Substitutions in a minibinder against DnaA

The target is the chromosomal replication initiator protein DnaA from Streptococcus.

Target sequence: MMNNTGLDNKYQLKNFLEKDGNDLAKKGAVAVVENLGLQYNPLYIYGESGSGKTHLLQAIGNKVLENNPEKRVKYISAENLLENELEIQKVRSEEFDLLIVDDIQVLGEKDDMIQEKFFNLFNSQHIKNKQIVLSGDSEPDQLKNVQSRLIVRFKWGMTACLTSLEK

Starting binder: SLPPFREIFREGREEARATVKRMRAEGASELKIKDAAEEVYVDYAEKIIKLAKRLGLPLAVANSAMRRLAKIIQAVLQ

Computed backbone of the complex, before any changes:
């Protein structure tokens, strides 16, 4: 019963892998799917609007569920996740095996309390080897108004740029 | 093998144990205690990543060390 994942099933990883380019992003995506939580944690994908970040993020989620339907997977935009501290705590309490947060640059629009709650969520996921996948509009060091302790953690795994393949 | 990280593991365990013991004595909530212990984990994980980079060790080795650190810190929370 795949009721609350936030995923659109039309986004499939095989379609992304068949296209030329984006070799680092492909390597990261495959590693995440094959070694959930154990290799590149987090996987940080960045690129311009329309580069296919959301499509890749959701394709990863769909492939994880295809391989193991019992895994707990959640896709959520940072706008929705960071709306208030209660939403962050709700996601934290679910202990997802794969947490995908799209457009993490939204953190820079949030006060220190919300950023601290997200930091706590990140720490809780990471210590339990639960996979984190993030997207942003720029590389971690270029995120505006995001606490340095978060930027450091975003770089712990793999950072890959996504360049538009086709429109 | 994880021998280069032995001191980080020992220090991380000791800091987590001291932190948890102190916070329980102060009557802190279990959530606050968990937050603090998990922050000790990420602080010492950062030390692992920095040491691995300094020694030229692969990311896979740093990841293995961080997983052992995670188990150490989680055991303190038990």

All structures and binding outcomes here are computed predictions, not measurements.

Variant 1. Should changing the binder's glutamate 39 to arginine and isoleucine 73 to valine count as a gain of binding? Result: yes, a predicted gain, and this becomes the current lead. On helix 2, Arg39 keeps the contact with target Phe119 and adds a salt bridge to Glu116, which may outweigh repulsion from nearby Arg149. On helix 3, Val73 still meets target Ile127, and binder Met66 now touches target His126. Neither substitution can be credited alone.

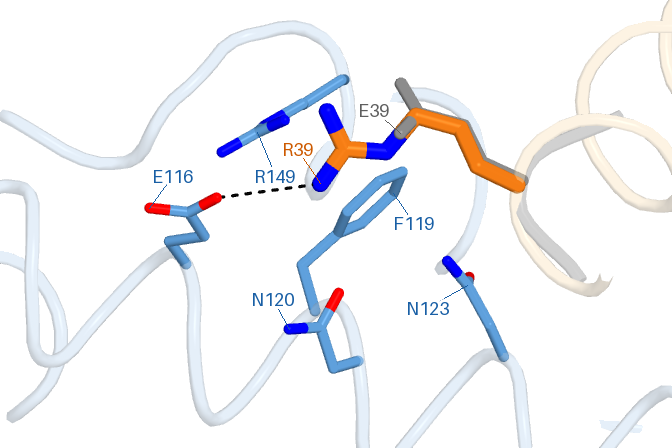
Glutamate 39 to arginine near target Glu116, Phe119 and Arg149, with the old side chain gray, the new one orange and target residues blue. Throughout, dashed lines are the polar contacts of just the one model drawn; a bond that most other predictions lack is treated as absent in the text.

Variant 2. Where does glutamate 38 to valine with valine 42 to alanine belong: stronger binder, weaker binder or no change? Result: a much weaker predicted binder. Position 38 loses its salt bridge to target Arg92, and the smaller Ala42 no longer reaches target Trp156. The bridge from binder Asp43 to target Arg153 also disappears.

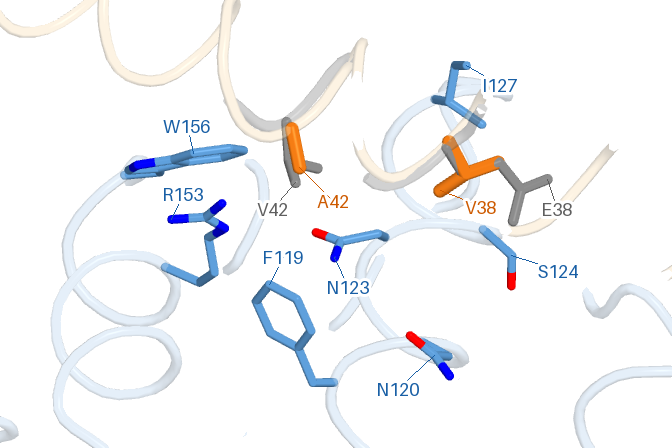
Glutamate 38 to valine and valine 42 to alanine near target Asn123, Ile127, Arg153 and Trp156.

Variant 3. With leucine 31 to lysine and alanine 45 to tryptophan, is binding more or less avid than in the current lead? Result: far less avid, as modelled. Leu31 only grazes target Arg92, while Ala45 sits against target Trp156. The variant has no reliable bound arrangement, so charge repulsion and crowding are only possible explanations.

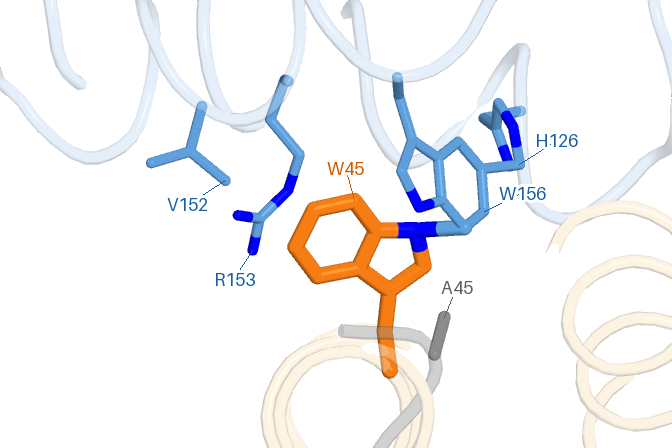
Alanine 45 to tryptophan near target His126 and Trp156.

Variant 4. What is the binding outcome of tyrosine 41 to methionine plus valine 42 to tyrosine? Result: a large predicted reduction. In the lead, Tyr41 hydrogen-bonds to target His126, and Val42 nestles among target Asn123, Arg153 and Trp156. The variant cannot be placed with confidence, leaving its new contacts unknown.

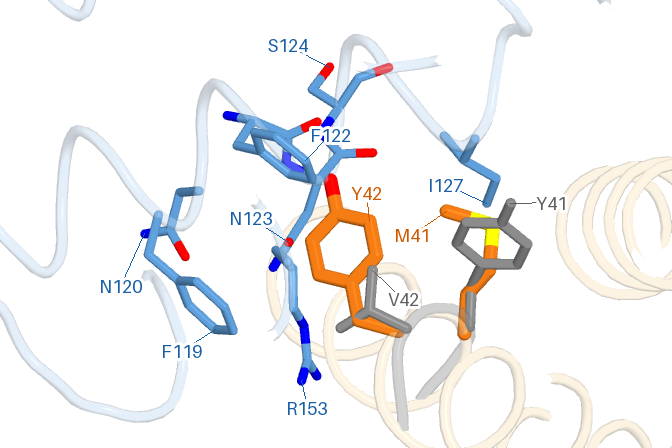
Tyrosine 41 to methionine and valine 42 to tyrosine, overlaid on the lead's pose near target Asn123, Ile127 and Arg153.

Variant 5. Is tyrosine 41 to valine a gain-of-binding substitution? Result: no, predicted binding falls sharply. No dependable complex emerges, but valine lacks both the hydroxyl and the broad ring that Tyr41 presents to target His126 and Ile127, a likely reason for the loss.

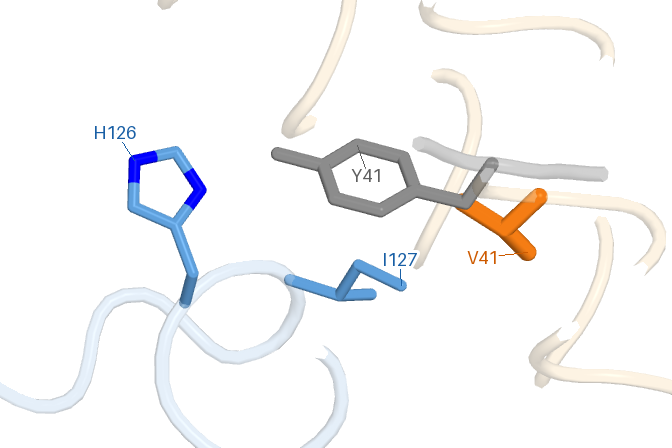
Tyrosine 41 to valine near target His126 and Ile127.

Variant 6. Does asparagine 63 to glutamate make a stronger binder, a weaker one or no difference? Result: a stronger predicted binder, which becomes the current lead and retains Arg39 and Val73. From helix 3, Asn63 hydrogen-bonds to the backbone of target Gln39. Glu63 instead rests against that residue and bonds to the backbone of Tyr40 and Asn41 in the same loop, probably because its longer, charged side chain suits backbone NH groups. Binder Leu59 also gains contact with target Gly157.

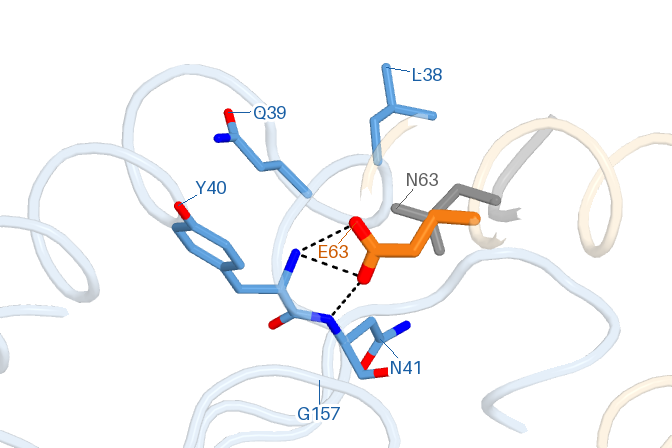
Asparagine 63 to glutamate near target Gln39, Tyr40 and Asn41.

Variant 7. Does the lysine 34 to tyrosine variant bind more or less avidly than the current lead? Result: far less avidly, by prediction. Lys34, on helix 2, lies near the like charges of target Arg92 and Lys128, whereas Tyr34 finds no lasting partner. Removing that repulsion might be expected to help, so the contacts do not explain the loss.

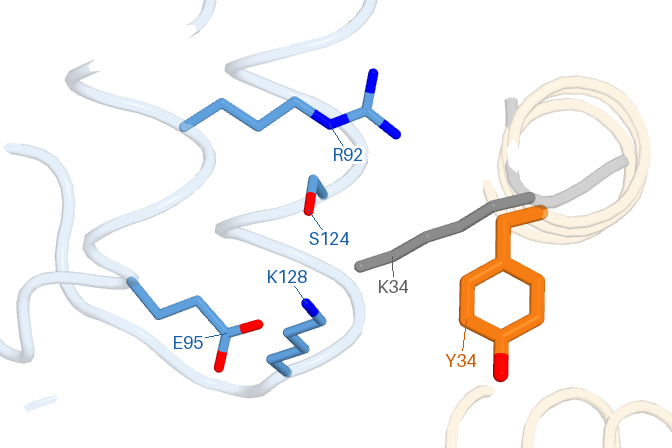
Lysine 34 to tyrosine near target Arg92 and Lys128.

Variant 8. What happens to binding with glutamine 74 to methionine? Result: no meaningful predicted shift, so Gln74 stays. Both side chains lie against target Ile127 from helix 3, and making this contact more hydrophobic seems to add little.

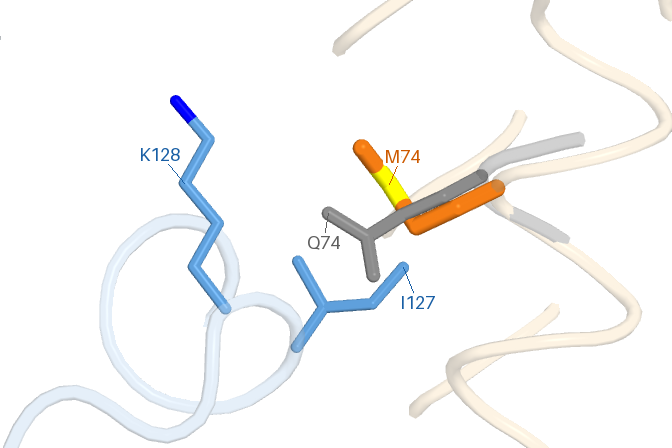
Glutamine 74 to methionine near target Ile127 and Lys128.

Variant 9. Should valine 42 to glutamine with arginine 67 to histidine be considered a gain? Result: no, a large loss of predicted binding. Gln42 hydrogen-bonds to target Asn123 and Arg153 but gives up Trp156, while His67 loses the bond to the backbone of target Leu38. Target Arg153 also switches its salt bridge from binder Asp43 to Glu46. The new polar contacts apparently fail to cover the losses.

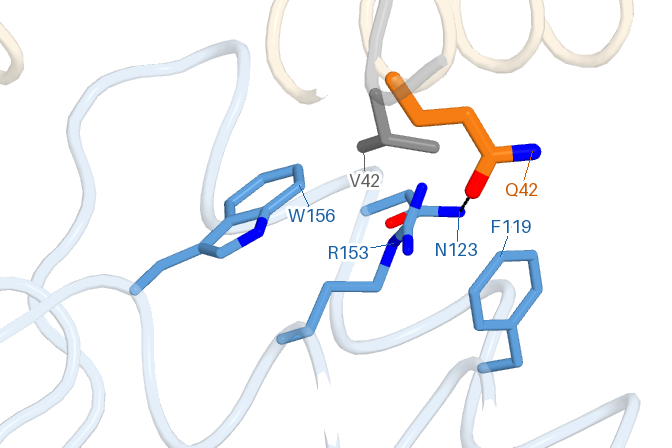
Valine 42 to glutamine near target Asn123, Arg153 and Trp156.

Variant 10. Which bin fits lysine 34 to serine: stronger, weaker or no change? Result: no real change is predicted, and Lys34 stays. Serine removes the positive charge and only brushes target Arg92. Lysine thus seems dispensable, suggesting that the trouble in variant 7 comes from tyrosine itself, perhaps its bulk.

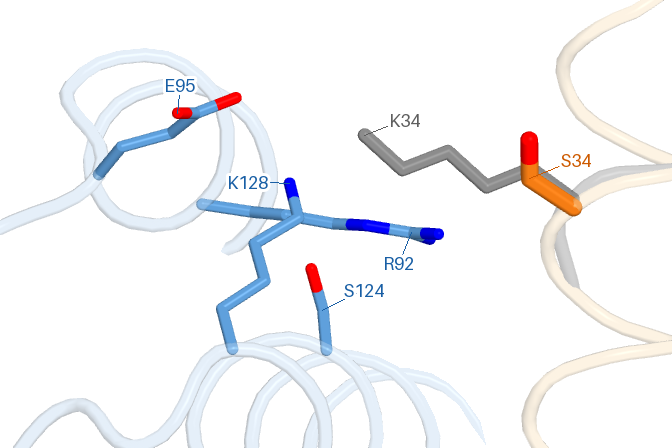
Lysine 34 to serine near target Arg92 and Lys128.

Variant 11. Is binding more or less avid with arginine 39 to glutamate and valine 42 to methionine? Result: about equally avid in the model, so the lead stands. Glu39 forfeits the salt bridge to target Glu116 and a hydrogen bond to Asn120. Met42 keeps valine's partners and also reaches target Phe122 and His126. A loss and a gain may cancel, though neither is tested alone.

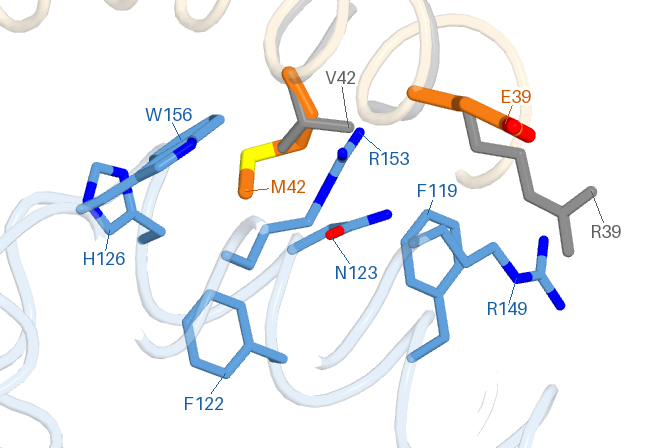
Arginine 39 to glutamate and valine 42 to methionine near target Phe119, Phe122, His126 and Trp156.

Variant 12. What is the outcome of glutamate 46 to methionine? Result: a steep reduction in computed binding. Met46 touches target Val152 and Trp156 but lacks glutamate's hydrogen bond to the tryptophan. That bond, presumably to the indole NH, appears worth more than hydrophobic contact here.

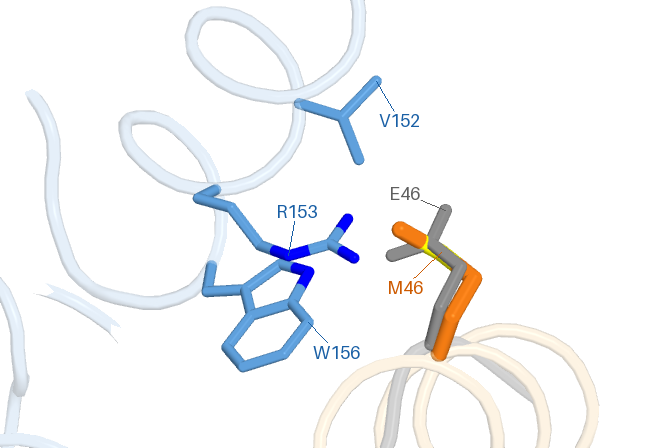
Glutamate 46 to methionine near target Val152 and Trp156.

Variant 13. Does aspartate 35 to glycine with leucine 59 to tyrosine gain binding? Result: no, it is predicted to lose heavily. In the lead, Asp35 pairs with target Arg92, and Leu59 fits against target Tyr40 and Gly157. The variant's placement is uncertain, but glycine cannot form the salt bridge and may loosen helix 2, while tyrosine may crowd the target's loops.

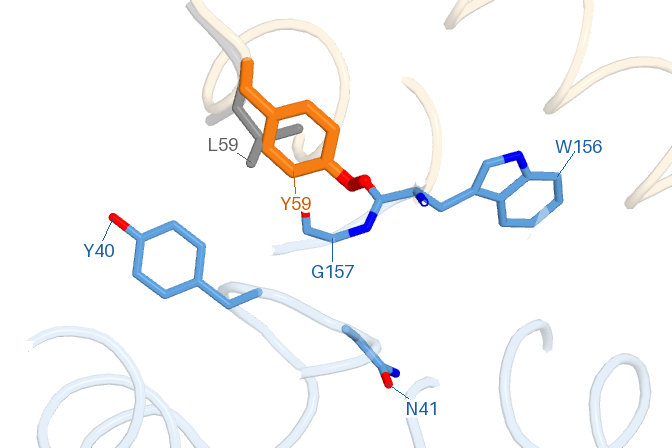
Leucine 59 to tyrosine near target Tyr40 and Gly157.

Variant 14. Is the binder stronger, weaker or unchanged with aspartate 43 to serine and glutamate 63 to arginine? Result: much weaker, as predicted. Ser43 cannot keep the salt bridge to target Arg153, and Arg63 bonds to the backbone of target Gln39 in place of Tyr40 and Asn41. Binder Leu59 loses its packing too, so the damage may come from both helices.

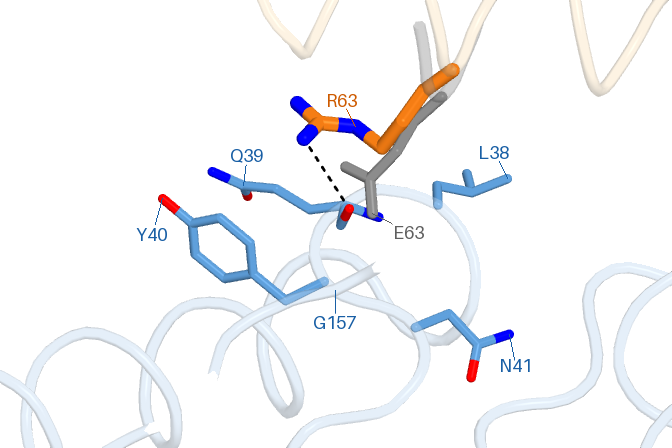
Glutamate 63 to arginine near target Gln39, Tyr40 and Asn41.

Variant 15. Do tyrosine 41 to histidine and alanine 45 to valine make binding more or less avid? Result: far less avid in the prediction. His41 keeps the hydrogen bond to target His126 and the contact with Ile127, but loses the packing against His126. Val45 touches target His126 as well as Trp156. Either the smaller ring or the added bulk could be responsible.

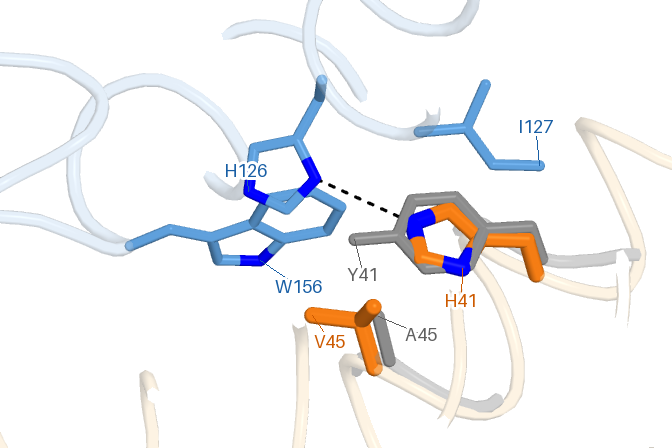
Tyrosine 41 to histidine and alanine 45 to valine near target His126, Ile127 and Trp156.

Variant 16. What comes of tyrosine 41 to histidine with valine 73 to isoleucine? Result: a large drop in expected binding. His41 again bonds to target His126 without packing against it. Ile73 restores the starting residue and still meets target Ile127, so histidine is the likelier cause, though it is never isolated.

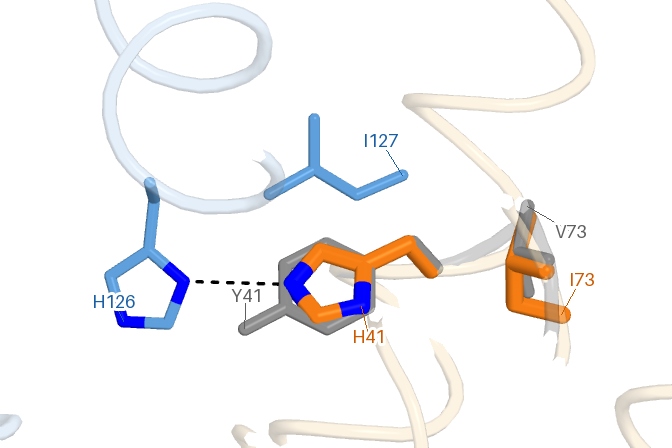
Tyrosine 41 to histidine and valine 73 to isoleucine near target His126 and Ile127.

Variant 17. Is alanine 45 to glutamate with leucine 59 to tyrosine a gain-of-binding variant? Result: no, modelled binding is far weaker. Both substitutions enlarge residues that already touch the target, Ala45 at target Trp156 and Leu59 at target Tyr40 and Gly157. Crowding is plausible, but there is no trustworthy complex to confirm it.

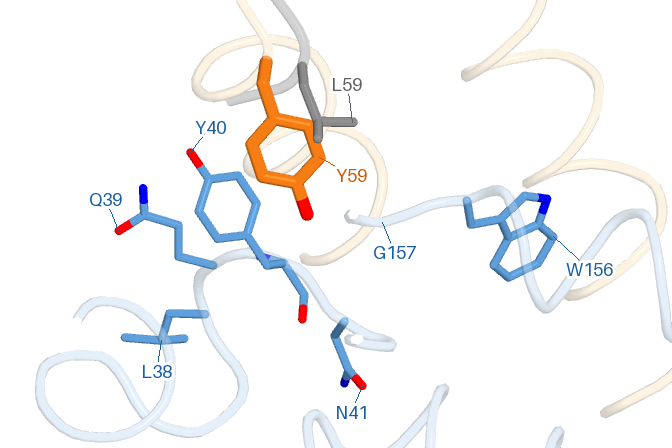
Leucine 59 to tyrosine, overlaid on the lead's pose near target Tyr40, Trp156 and Gly157.

Variant 18. How does glutamate 38 to aspartate with glutamate 63 to aspartate sort: stronger, weaker or no change? Result: a far weaker predicted binder. Both side chains keep their charge but shorten by one carbon. They may fall short of target Arg92 and the backbone of Tyr40 and Asn41, although the bound geometry is unresolved.

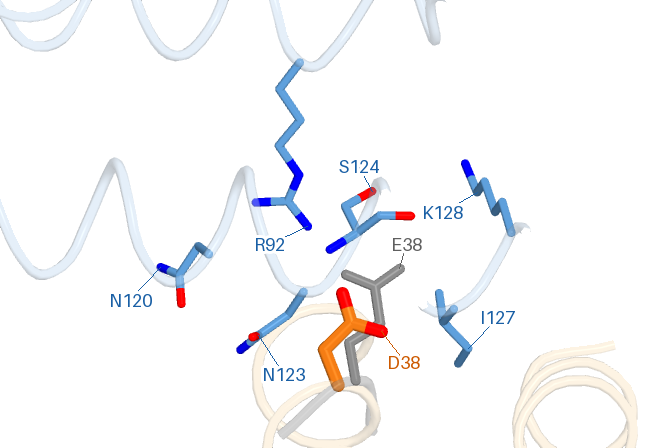
Glutamate 38 to aspartate, overlaid on the lead's pose near target Arg92, Ser124 and Ile127.

The best design overall is variant 6, carrying glutamate 39 to arginine, asparagine 63 to glutamate and isoleucine 73 to valine. It is predicted to bind better than the starting design, with a confidently modelled interface.

Final binder: SLPPFREIFREGREEARATVKRMRAEGASELKIKDAAERVYVDYAEKIIKLAKRLGLPLAVAESAMRRLAKIVQAVLQ

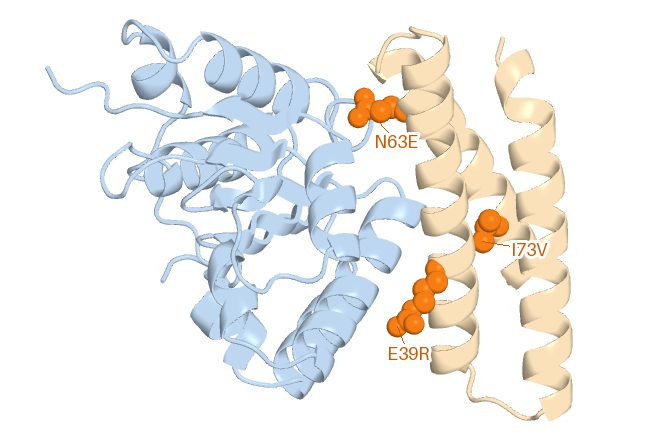
The final complex, with the target pale blue, the binder pale orange and side chains that differ from the start as orange spheres.

Against this target, the predictions favor a helix 2 that fits closely around target His126, Ile127 and Trp156. The clearest preferences are tyrosine at binder position 41 and glutamate at 46, each combining packing with a hydrogen bond. Paired substitutions also point to a small residue at 45 and a nonpolar valine, or perhaps methionine, at 42. Around this core, the favored design matches charges: binder Asp35 and Glu38 with target Arg92, binder Asp43 with target Arg153, and binder Arg39 with target Glu116.

On helix 3, the predictions favor glutamate at 63 to grip the target's loop backbone, flanked by Leu59 and Arg67. Serine at binder position 34 and methionine at 74 are tolerated. The predictions argue against tyrosine at 34, valine at 41 and methionine at 46 and, with less certainty about each individual change, against enlarging 45 or 59 and shortening or removing the acidic side chains at 35, 38, 43 and 63.